Mutational analysis of a minibinder against a plasmid stabilisation system protein

The target is a plasmid stabilisation system protein from Magnetospirillum gryphiswaldense.

Target sequence: MIVEFTELAQQDVRDVLRQTNDQFGSRQLRRYAALFDTAQALLGEDAERPGSLDRSDLLPGIRLFHLELAAGKTGAASHCLYYQVGTLSDETQGVIVLRVLHQRMEPTPHLAKALQQG

Starting binder sequence: LKEKIKELILLTHIAVFTLKQYGGVVHRMIKNGVSKKEFKKKVDETVDGLEDLIDELEKLYDEAN

The predicted pose of the binder on its target:
């Protein structure tokens, strides 16, 4: 299944990479960049893979993929991908990543903004 | 010098990520044909080149000490 990041989610990734580089340096930056590649591959294989969570309590159809799942180690990452299965830009079904948020952030206002922008 | 290299490494990682997203979207939106597949191939080659640049910048950063 194809995985797309919305424009807002892409901005989230850029912000995460900058913060990681500023706080931890280029080695951790490289590691985090690779985690996003792994997360895309894993979600593309199975959007409901073990360890991902149903967060329909936040918005209908919303799922959560904690980036530590891409690392294969609890505590190895601190960000969450909020995504849904839906219709992609080419009209096929796929995974749409709406936001990438720090695990301690309140997701509801950020998800609401993502739906307004598409 | 060292802070400049650190910023260039970041900007190159951001460019790699952006190209991967952009190439994927454009590829899917272009009608069927060889030009669509060739476009994605060129995006992938550019990504590879930028990743090689990241490796060289990381070496320079380490050597700057």
């Amino acid at each position: 299944m194809i995985v797309e990041f919305t424009e807002l989610a892409q901005q989230d990734v850029r912000d995460v990479l900058r913060q990681t580089n500023d706080q931890f340096g280029s080695r951790q930056l490289r590691r985090y960049a690779a985690l996003f590649d792994t997360a895309q591959a894993l979600l593309g294989e199975d959007a409901e893979r073990p360890g991902s969570l149903d967060r329909s309590d936040l918005l209908p159809g919303i799922r959560l993929f904690h980036l530590e799942l891409a690392a294969g180690k609890t505590g190895a990452a601190s960000h969450c991908l909020y995504y849904q299965v839906g219709t992609l830009s080419d009209e096929t079904q796929g995974v749409i990543v709406l936001r990438v948020l720090h695990q301690r952030m309140e997701p509801t206002p950020h998800l609401a903004k993502a739906l307004q922008q598409g | 010098l060292k802070e400049k290299i650190k910023e260039l490494i970041l900007l190159t990682h951001i460019a790699v990520f952006t190209l991967k997203q952009y190439g994927g979207v454009v590829h899917r939106m272009i009608k069927n044909g060889v030009s669509k597949k060739e476009f994605k191939k060129k995006v992938d080659e550019t990504v590879d080149g930028l990743e090689d640049l990241i490796d060289e910048l990381e070496k320079l950063y380490d050597e700057a000490n």

All structures and binding outcomes here are model predictions, and experiments might show something different.

(1) The first trial mutates H to F at position 13 of the starting binder, where the histidine rests against target L29, R30 and A33. The variant is predicted to bind worse than the parent, meaning the best design so far, and is discarded. It has no reliably modelled pose, but a larger, wholly nonpolar ring may fit poorly here.

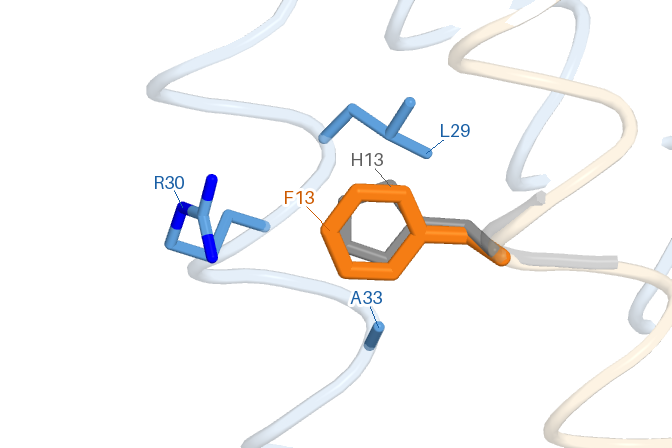
H to F at binder position 13, with the old side chain in gray, the new one in orange and target L29, R30 and A33 in blue. Only one of the repeated predictions is pictured each time, with dashes for its possible hydrogen bonds; the text follows the consensus of the predictions, so the two can differ.

(2) Mutating I to V at position 14 shortens a side chain that lies against target R14. This probably makes no difference to binding, and the parent stays. Valine keeps the contact, suggesting that the extra carbon contributes little.

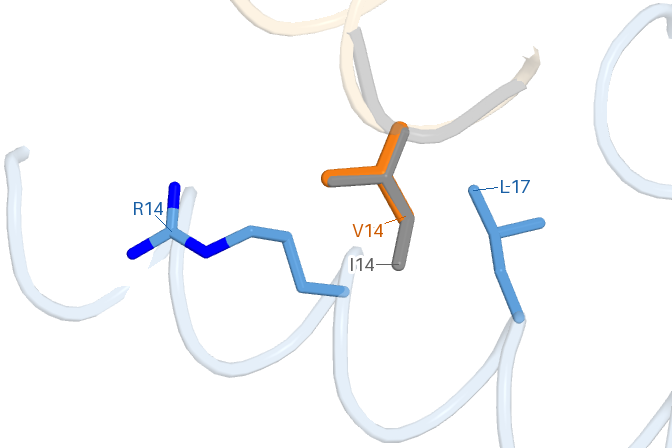
I to V at position 14, beside target R14 and L17.

(3) L to M at position 10 replaces a leucine nestled among target L17, R18, N21 and L29. The variant is predicted to perform worse than the parent. Its placement is uncertain; flexible methionine may fill this site less snugly than branched leucine.

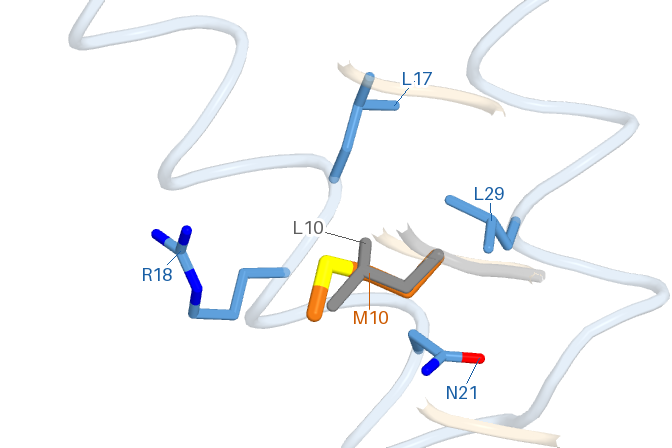
L to M at position 10, with target L17, R18, N21 and L29.

(4) This trial combines H to L at position 13, T to Q at position 18 and Q to Y at position 21. The histidine contacts target L29, R30 and A33, the threonine grazes target R14, and the glutamine meets target Q10. The variant is predicted to bind worse. No dependable pose emerges, and the loss cannot be assigned to one mutation.

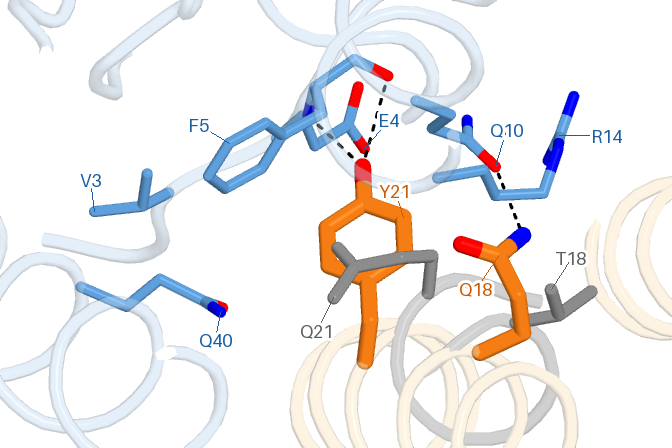
Q to Y at position 21 and T to Q at position 18, near target F5, Q10, R14 and Q40.

(5) K to Q at position 6 alters a residue that packs against target N21 and shares backbone-mediated hydrogen bonds with it. Predicted binding is about the same, so lysine stays. Glutamine preserves these interactions, which apparently need no positive charge.

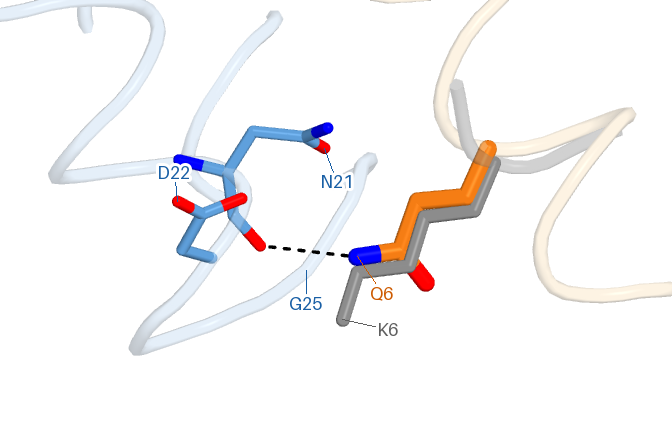
K to Q at position 6, with target N21, D22 and G25.

(6) E to K at position 58 reverses a charge in the binder's second helix that pairs with target R30. The variant is computed to perform worse than the parent. It cannot be placed with confidence, but exchanging a salt bridge for repulsion is a plausible cause.

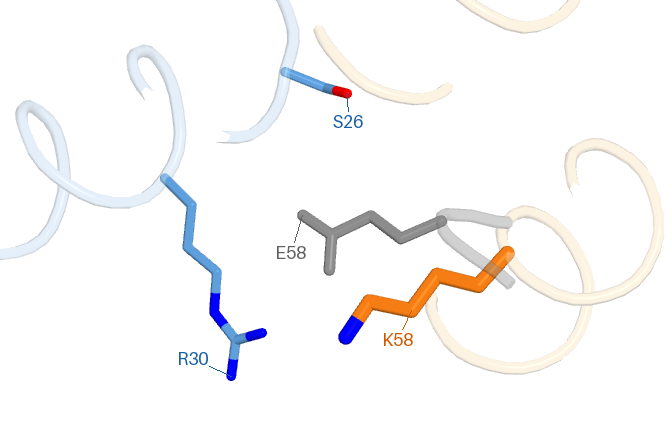
E to K at position 58, beside target S26 and R30.

(7) M to R at position 29 replaces a first-helix methionine lying against target loop residue S89. The variant is predicted to bind far better and becomes the parent. Arginine keeps the packing and hydrogen-bonds to both the side chain and backbone of target S89, suggesting that this polar loop suits a polar partner better than methionine.

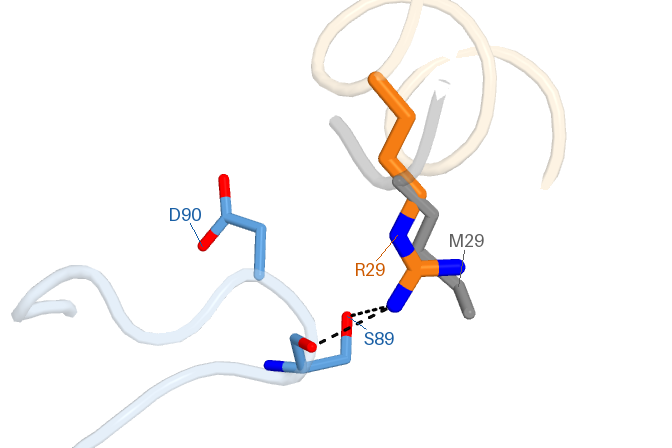
M to R at position 29, with target S89 and D90.

(8) This trial introduces T to D at position 18, V to K at position 25 and R to K at position 29. The threonine grazes target R14, the valine lightly touches target E4 and S89, and the arginine hydrogen-bonds to target S89. Together the mutations probably improve binding, and all three enter the parent. Binder D18 forms a salt bridge with target R14, while binder K25 remains marginal and K29 has no persistent contact. The new charge pair may outweigh the lost hydrogen bonds, although no variant isolates it.

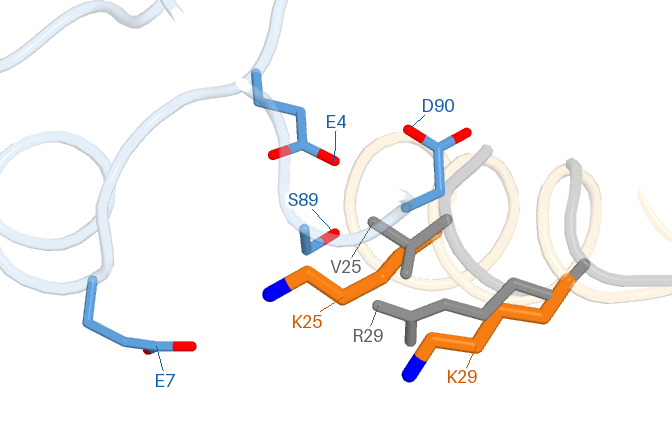
R to K at position 29 and V to K at position 25, with target E4, E7, S89 and D90.

(9) L to Q at position 11 accompanies D to Y at position 18 and E to K at position 58. The leucine brushes target R18, and the two acids pair with target R14 and R30, respectively. The variant is predicted to perform far worse than the parent. Binder Q11 stays peripheral, Y18 packs against target Q10 and R14, and binder K58 brings positive charge close to target R30. Losing both salt bridges likely outweighs the contacts gained elsewhere, with target A33 and F5.

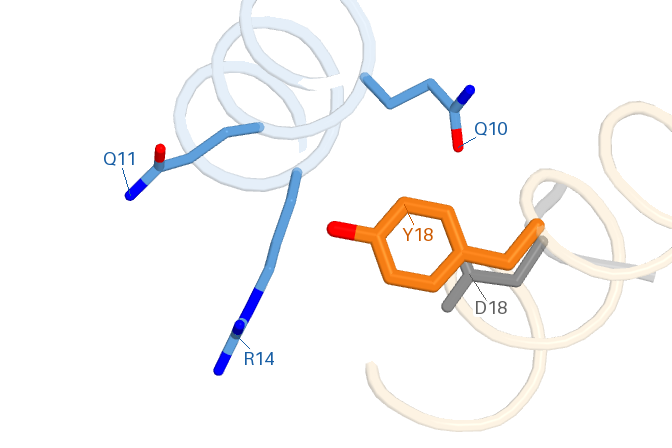
D to Y at position 18, with target Q10, Q11 and R14.

(10) The mutations are H to I at position 13, I to M at position 14 and Q to E at position 21. The histidine meets target L29 and R30, the isoleucine meets target R14, and the glutamine now lies against target F5 and Q10 while hydrogen-bonding to Q40. The variant is predicted to bind worse. The packing persists, methionine also reaches target L17, and glutamate trades target Q40 for the backbone of F5. Glutamate also touches acidic target E4, which may be unfavorable, though the three effects cannot be separated.

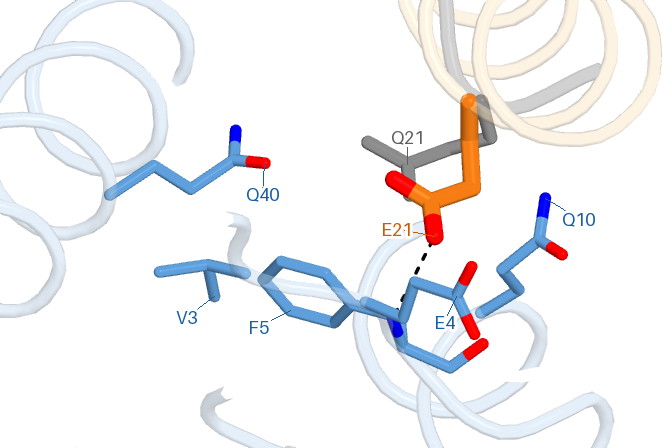
Q to E at position 21, near target E4, F5, Q10 and Q40.

(11) The second helix receives D to Q at position 55, E to D at position 58 and Y to H at position 61. Both original acids pair with target R30, while the tyrosine skims target S26. The combination probably impairs binding. Binder D58 retains its salt bridge and H61 remains peripheral, but Q55 scarcely reaches the arginine. A looser hold on target R30 may be responsible.

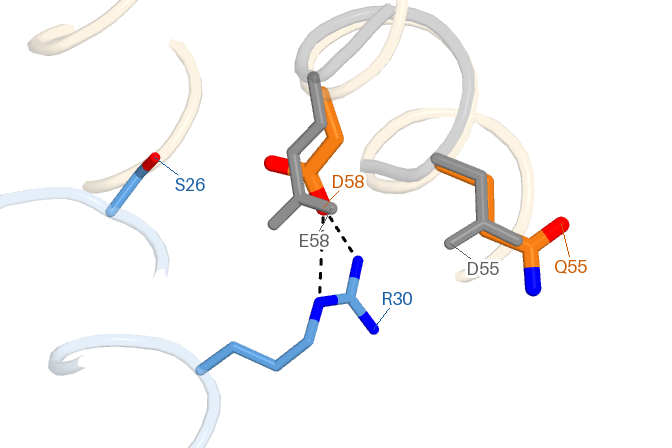
E to D at position 58 and D to Q at position 55, with target S26 and R30.

(12) This trial makes E to Y at position 7, L to W at position 10 and H to Y at position 13. The glutamate pairs with target R18, the leucine sits among target L17, R18, N21 and L29, and the histidine touches target L29 and R30. Predicted performance falls far below the parent's. No trustworthy pose is available; three larger aromatic residues may crowd the interface, and a salt bridge is also forfeited.

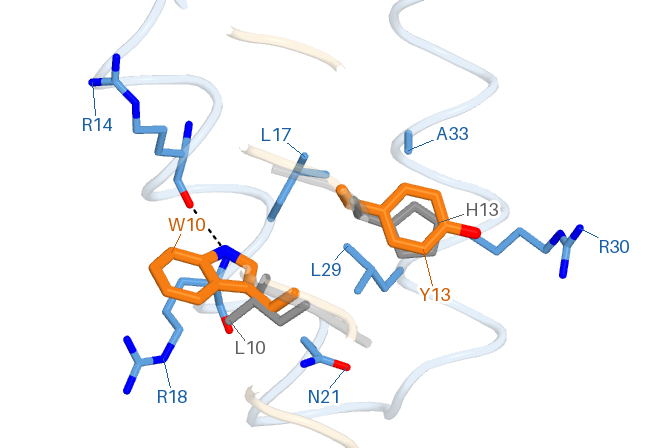
L to W at position 10 and H to Y at position 13, near target L17, R18, N21, L29 and R30.

(13) Q to T at position 21 shortens the residue that contacts target F5 and Q10 and hydrogen-bonds to Q40. The variant is predicted to bind far worse. Threonine still touches target F5 and hydrogen-bonds to Q10 instead of Q40, while binder K25 gains contacts. Glutamine's reach appears to matter, and threonine is also less favorable in a helix.

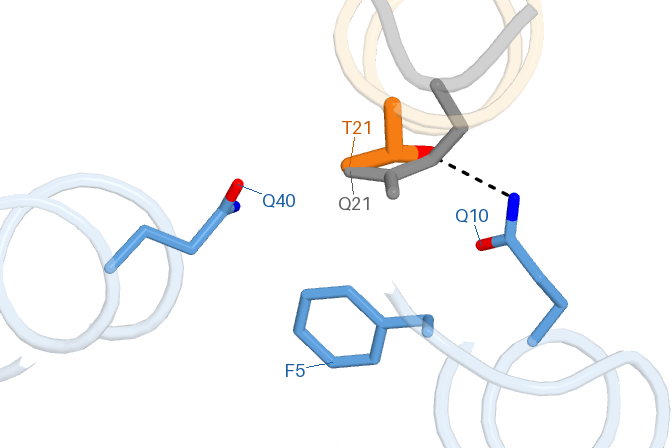
Q to T at position 21, with target F5, Q10 and Q40.

(14) E to G at position 7 joins Q to L at position 21 and R to A at position 28. The original residues make polar contacts with target R18, Q40 and E4, respectively. The mutations probably impair binding. Leucine still lies against target F5 and Q10, and alanine against target I2, but those polar contacts vanish and binder F17 loses touch with target Q10. Any of these losses could contribute, as could glycine's tendency to loosen helices.

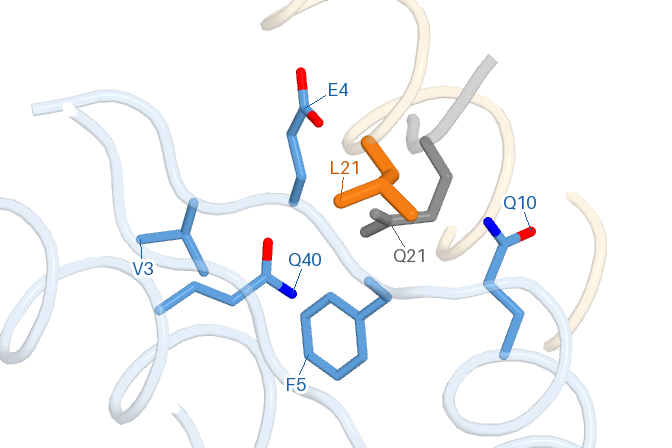
Q to L at position 21, near target E4, F5, Q10 and Q40.

(15) F to A at position 17 removes a ring seated against target F5, Q10 and V13. The variant is predicted to perform far worse than the parent. Alanine only grazes target V13 and L17, and the binder shifts, gaining contacts through its D18 and K20 but losing polar ones through its Q21 and R28. The ring therefore seems to anchor the first helix.

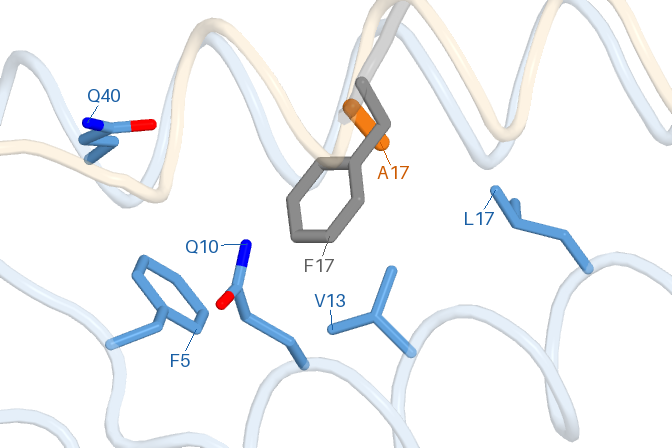
F to A at position 17, with target F5, Q10, V13, L17 and Q40.

(16) L to F at position 10 enlarges the residue among target L17, R18, N21 and L29. The variant is predicted to bind about as well, and leucine is retained. Phenylalanine keeps these partners except target L29, and binder I14 gains target L17. Binder F17 loses target F5 and binder Q21 its bond to target Q40, so neither contact seems indispensable. The contacts do not explain why phenylalanine is tolerated when methionine, in an earlier parent, is not.

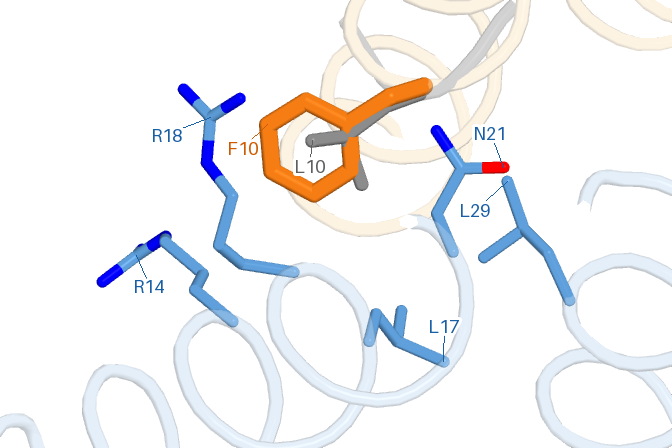
L to F at position 10, with target R14, L17, R18, N21 and L29.

(17) D to N at position 55 neutralises an acid paired with target R30. This probably makes no difference to binding, and the parent stays. Asparagine hydrogen-bonds to the same arginine, which apparently suffices while binder E58 supplies a negative charge.

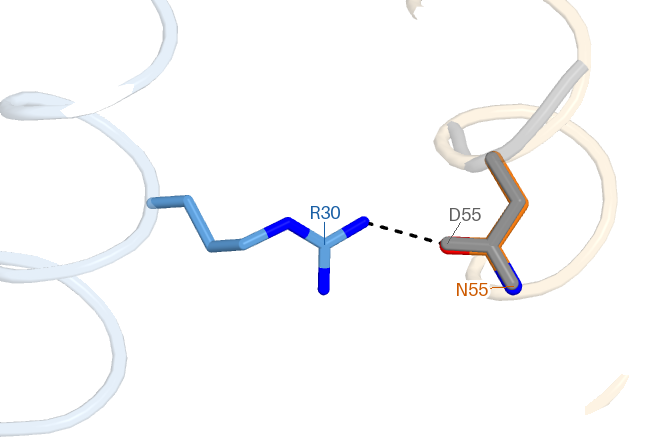
D to N at position 55, beside target R30.

The best design is that of trial 8, which has a confidently modelled interface and is predicted to bind far better than the start. Overall it carries T to D at position 18, V to K at position 25 and M to K at position 29.

Final binder sequence: LKEKIKELILLTHIAVFDLKQYGGKVHRKIKNGVSKKEFKKKVDETVDGLEDLIDELEKLYDEAN

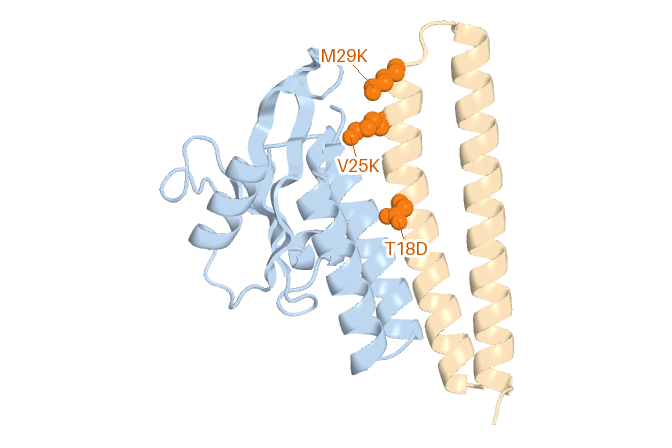
The final complex, with the target in pale blue, the binder in pale orange and side chains that differ from the start as orange spheres.

The predictions favor a binder whose first helix presents a large hydrophobic group, F17, to target F5, Q10 and V13, and leucine or phenylalanine at position 10 to the patch around target L17. They also favor keeping binder H13 and the long, neutral amide of Q21. At position 29, near target S89, arginine is preferred to methionine, although the best design carries a lysine with no lasting contact. Position 6 accepts lysine or glutamine, and position 14 isoleucine or valine.

Around this core, the predictions favor complementary charges: binder E7, D18 and E58 face target R18, R14 and R30, with aspartate or asparagine at position 55 in support. Binder K20 and R28 pair with target D37 and E4, though neither is tested alone. The changes to avoid are shortening binder F17 or Q21, placing positive charge beside target R30, introducing methionine at position 10 or phenylalanine at position 13, and loading positions 7, 10 and 13 with large aromatics together.